The starting design is a 73-residue minibinder with three helices, modelled against the dual-action ribosomal maturation protein DarP from Thiothrix sp.

Target sequence: MHNTDADEDDADYISRSVDKRVAEAAQKLGERLAALRPEQLARLELPENLHDAIMQLRQLSSNGALRRQRQYIGKLMRGVEREPIEAQLAQWEVARKVEVVQFQRLERWRDRLLQQDRALEELLAIYPGLDVQHVRNLIRNARRQQERNQPPKSSRELFRYLTQLAAGKGD

Starting design: MTPEEQAEWVAKVVKEYGKDPEEIALLAILLLQTIPRVKSLPKGSKEEKALIKEAKALIKELKALIKQFKENQ

Predicted complex (target, then binder):
Amino acid sequence: MHNTDADEDDADYISRSVDKRVAEAAQKLGERLAALRPEQLARLELPENLHDAIMQLRQLSSNGALRRQRQYIGKLMRGVEREPIEAQLAQWEVARKVEVVQFQRLERWRDRLLQQDRALEELLAIYPGLDVQHVRNLIRNARRQQERNQPPKSSRELFRYLTQLAAGKGD
Amino acid sequence: MTPEEQAEWVAKVVKEYGKDPEEIALLAILLLQTIPRVKSLPKGSKEEKALIKEAKALIKELKALIKQFKENQ
């Protein structure tokens, strides 16, 4: 007596396709969690077995052990509500990107100040209380250090001063 | 705007317009983070005045980036 697949219907096919997408999403999320620092992972308050499985992954060195542990984590992830975890990770990523954009904004100002004489006038329009003589001195010294292949002490000090201006401390 | 709303908004901007305006959205979030910091400081303080200037600087830079984005469409 044979069991046949003739009794499977479109609902079974649709269910298996959804399960595959869910398993792939769970695996991908598990990999993102494994990349977190331990203190970030702790803040998610994951079920203890999932948290421990992710922490154990960090101790494995063979490709086979890593693959098996990742599969196990993926299995555990299917039993967890993924949406709150994904939302928290997205919030942290945006916060990180905002910090990067601020850093890049200040780097561009430093570079413009060193390359363009008009940049100081533009910066002063934004920060009218900045110490113009201090910034001019830093620009002049940074250009000289670059021309002489000296350590870029004044360029780094200029960046620090711009950071203070952006934080509201450089007036 | 909560951190969750910020993340949803950035994702929506990138999905609808691509990566080009992502910096604009991130700078807008930086600006929005400045508002509660200003409110937490004593009125009239040196620190409050400095943060208000930073907010104005961010607005000016944001307007410039939006103008550049529109010109490149």

The binder's first helix rests against target A90, Q91 and V94. Its second covers target K97, V98, V101 and Q102, and its third reaches R105, W109, I126 and A166. Throughout, residues numbered 90 or above are the target's, and lower numbers are the binder's.

All structures and binding effects here are model predictions, and experiments might show otherwise. Each mutant is compared with the baseline, the best design so far.

What does A57Q+L58V do? Both sites lie in the third helix, where A57 touches I126 and L58 rests against R105.

Prediction: The modelled interaction gets stronger, and this mutant becomes the baseline. Q57 keeps the I126 contact, while the shorter V58 only grazes R105. The contacts offer no clear explanation, and neither substitution can be credited alone.

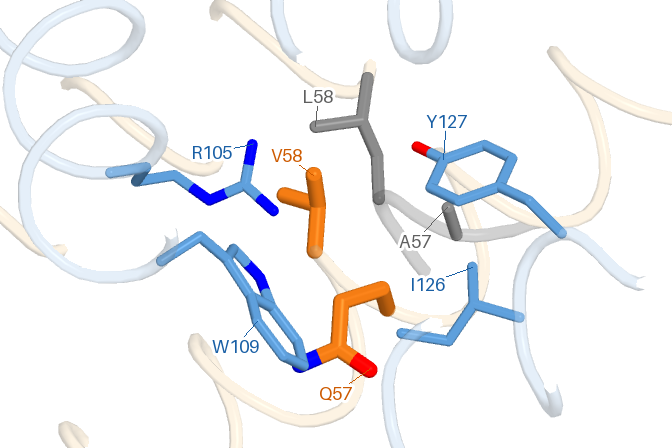
A57Q+L58V near target R105, W109, I126 and Y127, with old side chains gray, new ones orange and target residues blue. Throughout, dashed lines are the polar contacts of just the one model drawn; the text counts only contacts that most of the models share.

How does P3M+Q33D fare? P3 meets Q91 from the start of the first helix, and Q33 brushes V98 from the second.

Prediction: Predicted binding is sharply reduced, and the baseline stays. The mutant cannot be placed reliably, so its contacts are unknown. Aspartate may suit neither the helix nor the nonpolar V98, though losing the rigid proline could also matter.

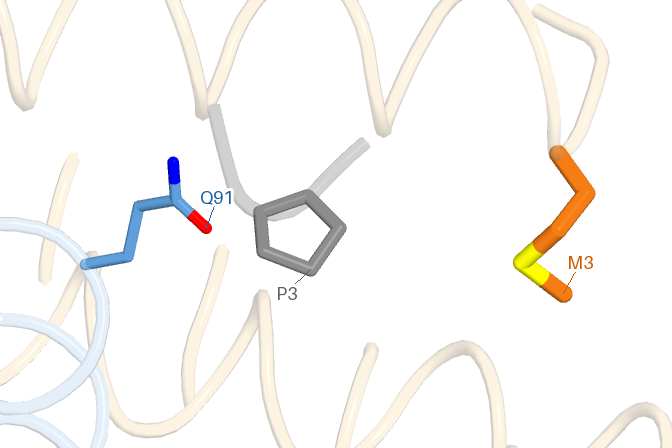
P3M near target Q91, with the mutant laid onto the earlier design's pose.

What about A7V alone? This first-helix alanine sits against A90 and Q91.

Prediction: There is a large predicted loss, so A7 stays. No trustworthy binding arrangement emerges. Valine is bulkier and less comfortable in a helix, which may matter in this particular design.

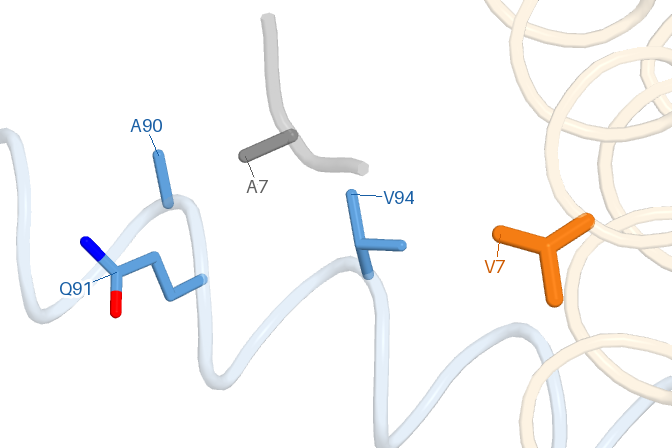
A7V near target A90, Q91 and V94, with the mutant laid onto the earlier design's pose.

What follows from Q33E+K46N+L51M+E54Q? Q33, K46 and L51 lightly touch V98, D171 and A166, respectively. E54, in the third helix, forms a salt bridge with R105, hydrogen-bonds to Y127 and contacts A166.

Prediction: The combination is computed to be highly unfavorable and is dropped. Its placement is too uncertain to read contacts from. Neutral glutamine cannot form the salt bridge, making E54Q a plausible cause, but the other substitutions may contribute.

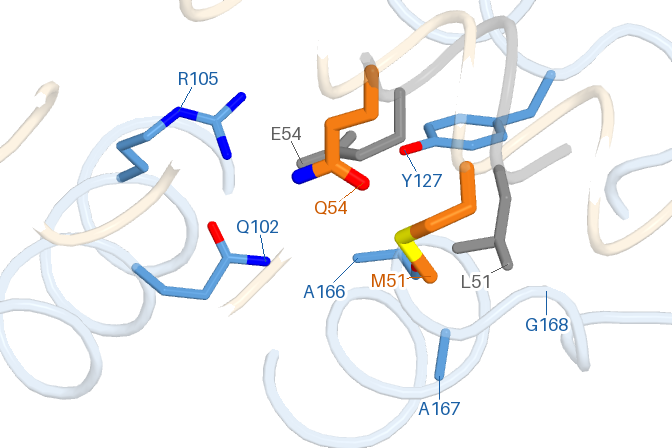
E54Q and L51M near target Q102, R105, Y127 and A166, with the mutant laid onto the earlier design's pose.

Does R37K make a difference? From the second helix, R37 just reaches A166 and A167.

Prediction: Predicted binding is essentially unchanged, and R37 is retained. Lysine keeps the charge but makes no lasting contact with the target, suggesting that the arginine's light touch contributes little.

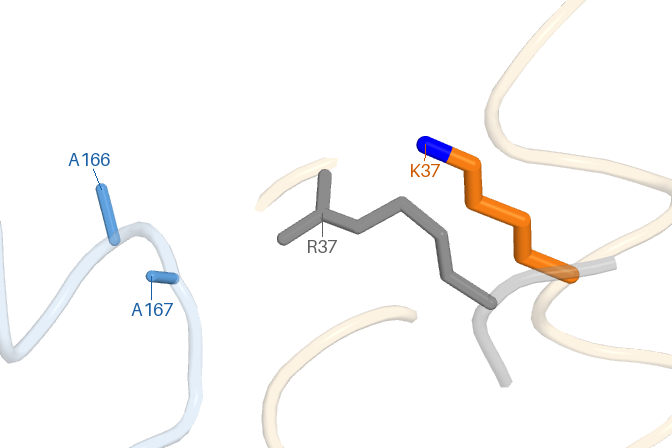
R37K near target A166 and A167.

What happens with K53G? This third-helix lysine lies against I126 and P128 in the target.

Prediction: The modelled interaction gets much stronger, giving a new baseline. G53 only skims I126 and Y127, but L51 now contacts G168 and E54 gains a hydrogen bond to Q102. Glycine usually destabilizes a helix, yet removing the long side chain may let this one settle better against the target.

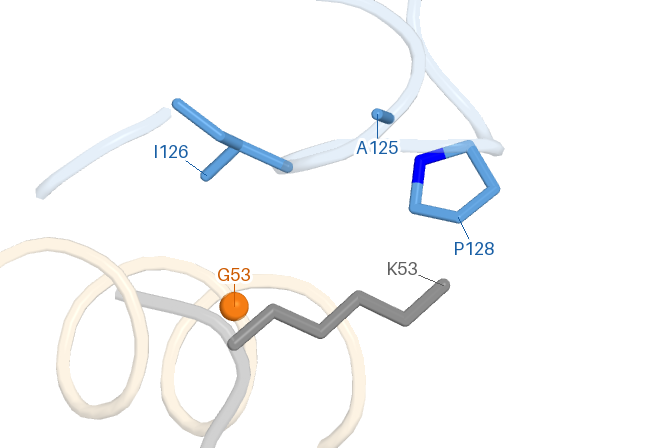
K53G near target A125, I126 and P128.

And E47D? Early in the third helix, E47 touches G168 and sits near D171, another negative residue.

Prediction: This is a predicted gain, and D47 is carried forward. It contacts G168 and K169, and the close approach to D171 disappears. The shorter side chain probably eases repulsion while keeping its charge near the target's lysine.

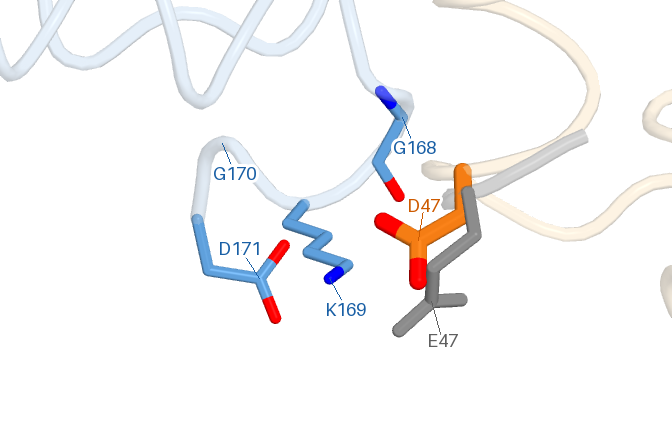
E47D near target G168, K169, G170 and D171.

How does A7V behave on the present baseline? A7 still lies against A90 and Q91.

Prediction: Predicted binding is reduced, and the substitution is set aside. V7 has no persistent contact, and the contacts of P3 with Q91, V10 with V94 and E61 with R105 are lost. In this setting, the first helix appears to shift away from the target.

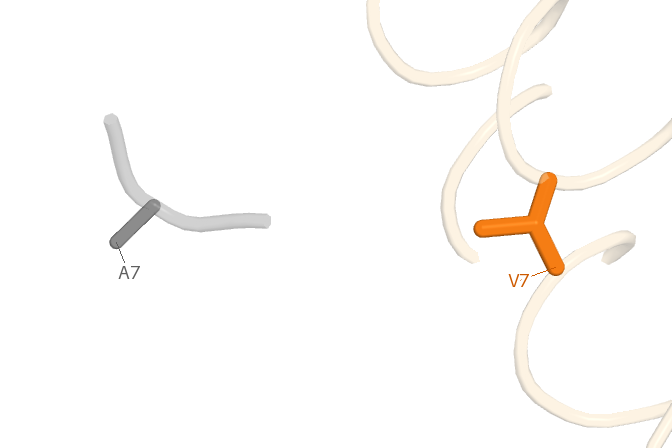
A7V, with the old binder laid onto the new pose and no target residue close enough to draw.

What is the effect of L27R? L27, in the second helix, rests against V101.

Prediction: The modelled interaction gets far weaker, so leucine stays. R27 still touches V101 but brings a positive charge close to R105. Repulsion, along with placing a charge at a nonpolar contact, is the likely cost.

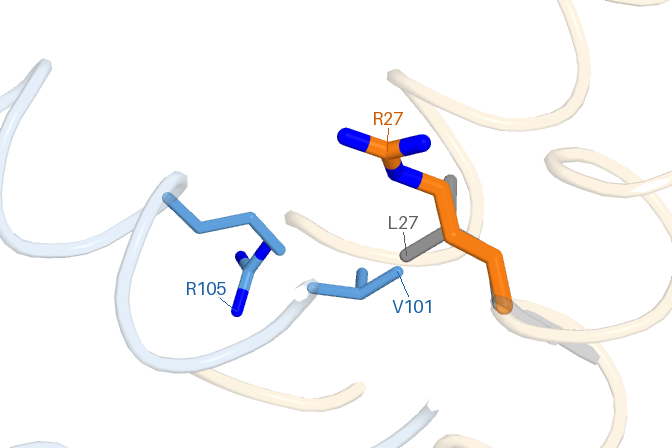
L27R near target V101 and R105.

Where does E54R+Q57T lead? E54 hydrogen-bonds to Q102 and Y127, pairs with R105 and touches A166, while Q57 contacts I126.

Prediction: A large predicted loss leaves the baseline in place. R54 makes backbone-mediated hydrogen bonds with Y127 and A166, but the salt bridge and the Q102 bond are gone. T57 hydrogen-bonds to R105 and touches W109 and I126. These new contacts probably cannot offset the charge reversal beside R105, although that substitution is not isolated.

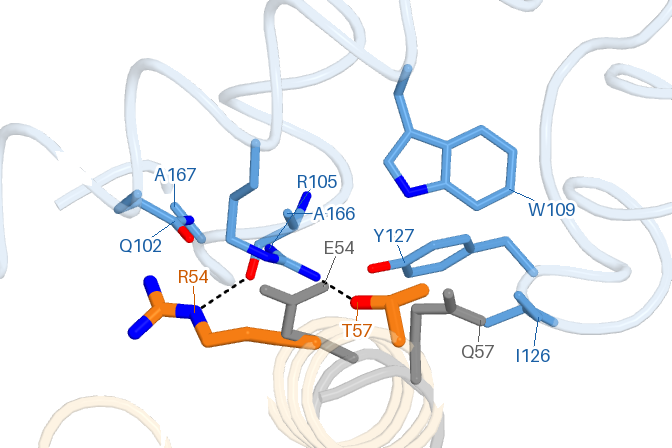
E54R+Q57T near target Q102, R105, W109, I126, Y127 and A166.

How does the interface respond to L26F? L26 nestles among K97, V98 and V101 from the second helix.

Prediction: Phenylalanine is computed to be strongly unfavorable and is not kept. It retains those neighbors and adds V94, and A50 gains contact with Y127. However, D47 and L51 lose G168, and E54 loses A166. The larger ring may shift the binder enough to disturb the third helix.

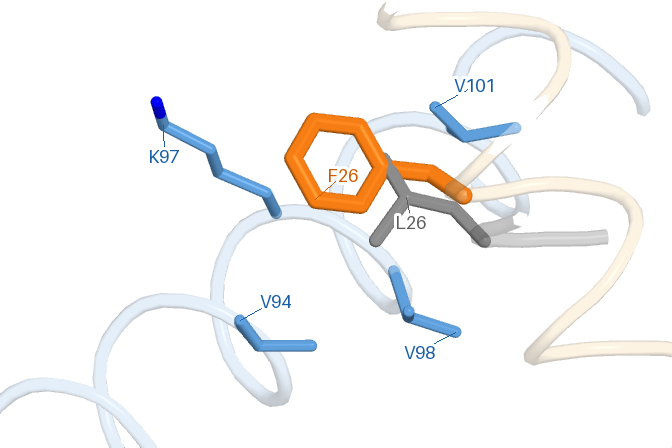
L26F near target V94, K97, V98 and V101.

What comes of I29V+L30V+Q33R+R37K, all in the second helix? I29 contacts V98, L30 contacts V98 and Q102, and Q33 grazes V98. R37 now rests against A167 and hydrogen-bonds to its backbone.

Prediction: Predicted binding is greatly reduced, and none of these is adopted. V29 keeps V98 and A7 gains V94, but V30 hardly reaches its partners, while R33 and K37 make no consistent contact. Thinner nonpolar packing at position 30 is one reasonable suspect.

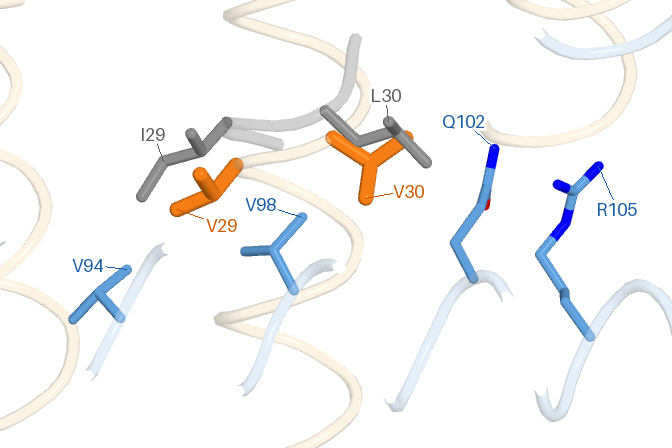
L30V and I29V near target V94, V98, Q102 and R105.

How about P3V+D47E+A50E+Q57A? P3 touches Q91, D47 meets G168 and K169, and Q57 contacts I126. A50, in the third helix, sits just within reach of Y127, L165 and G168.

Prediction: The modelled interaction weakens greatly, and the baseline holds. E47 keeps only G168, E50 contacts L165, and A57 keeps I126. V3, A7 and V10 all lose their contacts. The first helix's disengagement and a new charge beside nonpolar L165 could each contribute.

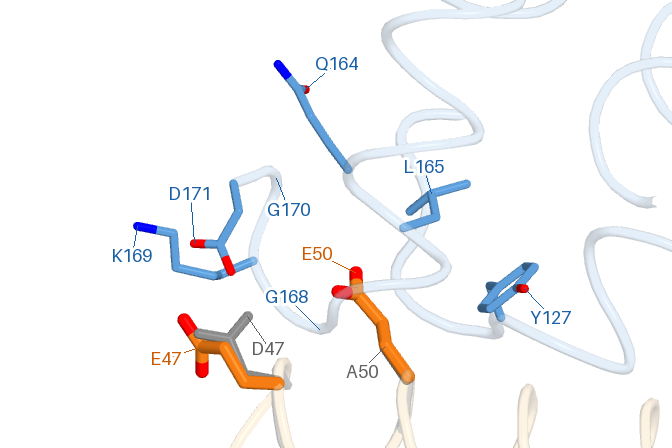
A50E and D47E near target Y127, L165, G168, K169 and D171.

What does L26A+L30K+Q57A+V58L bring? L26 and L30 together cover K97, V98, V101 and Q102. Q57 touches I126, and V58 brushes R105.

Prediction: The predicted loss is large, and the mutant is discarded. It has no dependable placement on the target. Shrinking one leucine and replacing the other with a charge probably undermines the nonpolar patch, though the effects cannot be separated.

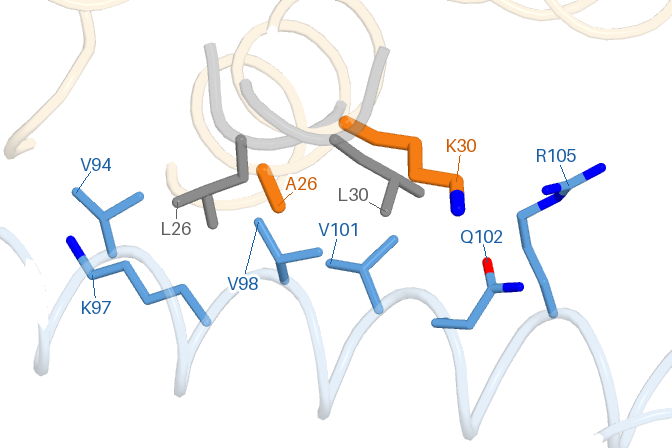
L26A and L30K near target K97, V98, V101 and Q102.

What results from A7V+P21A+E48N+A50L? A7 contacts A90 and Q91, and A50 grazes Y127, L165 and G168. P21 in the second helix and E48 in the third have no regular target partners.

Prediction: Predicted binding is improved, and all four substitutions enter the baseline. L50 rests firmly against Y127, L165 and G168, V7 keeps A90 and Q91, and A21 and N48 remain out of contact. Leucine filling spare room is an appealing explanation, but no mutant isolates it. A7V, twice unfavorable alone, is accommodated here, so its effect may depend on the surrounding sequence.

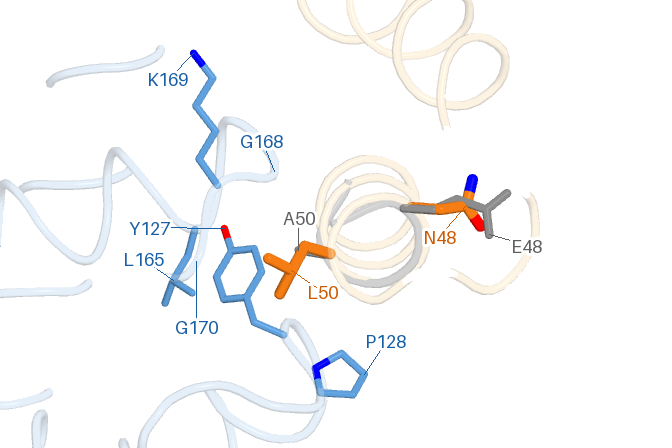
A50L and E48N near target Y127, P128, L165 and G168.

What do we get from D47E+A55V+Q57A+V58I in the third helix? D47 touches G168, A55 has no stable contact, Q57 meets I126, and V58 skims R105.

Prediction: The modelled interaction stays about the same, as does the baseline. E47 and A57 keep the same partners, and V55 remains out of contact. I58 meets R105 more fully and K46 gains a hydrogen bond to the G170 backbone, but L50 loses L165. Small gains and losses may cancel.

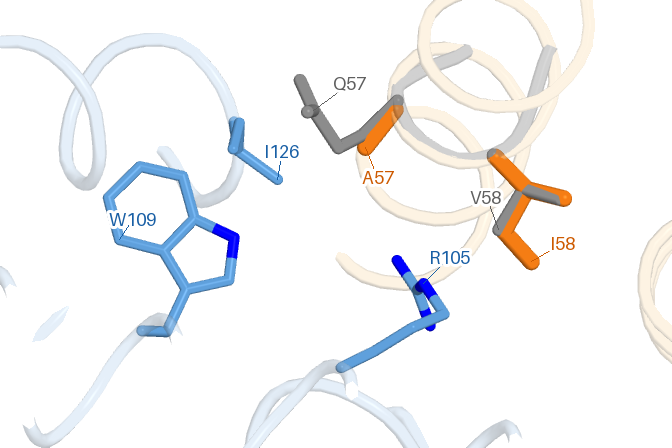
Q57A and V58I near target R105, W109 and I126.

What changes with R37M? R37 lies against A167 and hydrogen-bonds to its backbone.

Prediction: The substitution is computed to be roughly neutral, and arginine stays. M37 loses the hydrogen bond and only brushes A167. As with R37K alone, this contact seems dispensable.

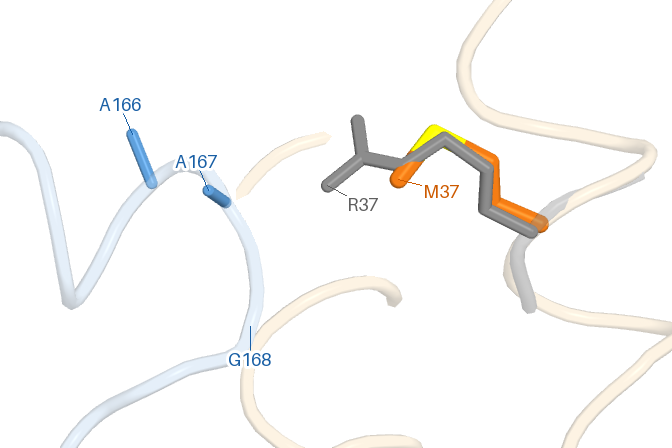
R37M near target A166, A167 and G168.

The best design overall carries A7V+P21A+E47D+E48N+A50L+K53G+A57Q+L58V. Its predicted binding is greatly improved over the start, and its interface is modelled with confidence.

Final design: MTPEEQVEWVAKVVKEYGKDAEEIALLAILLLQTIPRVKSLPKGSKDNKLLIGEAKQVIKELKALIKQFKENQ

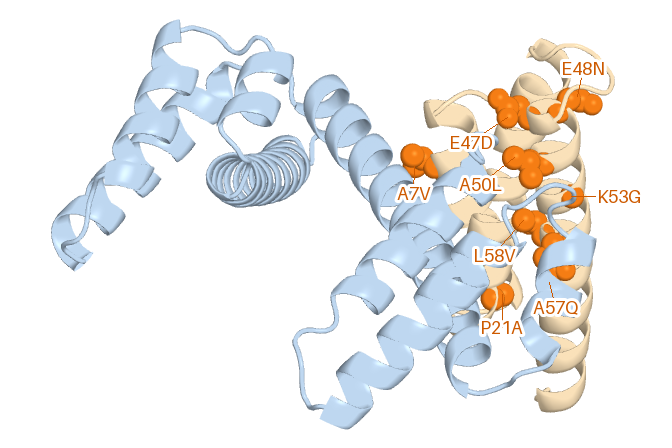
The final complex, with the target pale blue, the binder pale orange and side chains that differ from the start as orange spheres.

So what does this target want from a binder? The predictions favor medium-sized nonpolar side chains, L26, I29 and L30, over the patch around target V98 and V101. They also favor acidic residues facing R105, with E54 linking it to Q102 and Y127 and E61 forming another salt bridge. E22 similarly pairs with K97, while P3, V7 and V10 hold the first helix against A90, Q91 and V94.

Along the third helix, the predictions favor glycine over lysine at 53 and, as a single substitution, aspartate over glutamate at 47. Leucine at 50 suits Y127 and L165, though that evidence comes from a combination. Positions 37, 57 and 58 appear more tolerant. The things to avoid are positive charge near R105, a bulky ring at 26 and, less certainly, losing the acid at 54 or shrinking or charging the leucines at 26 and 30.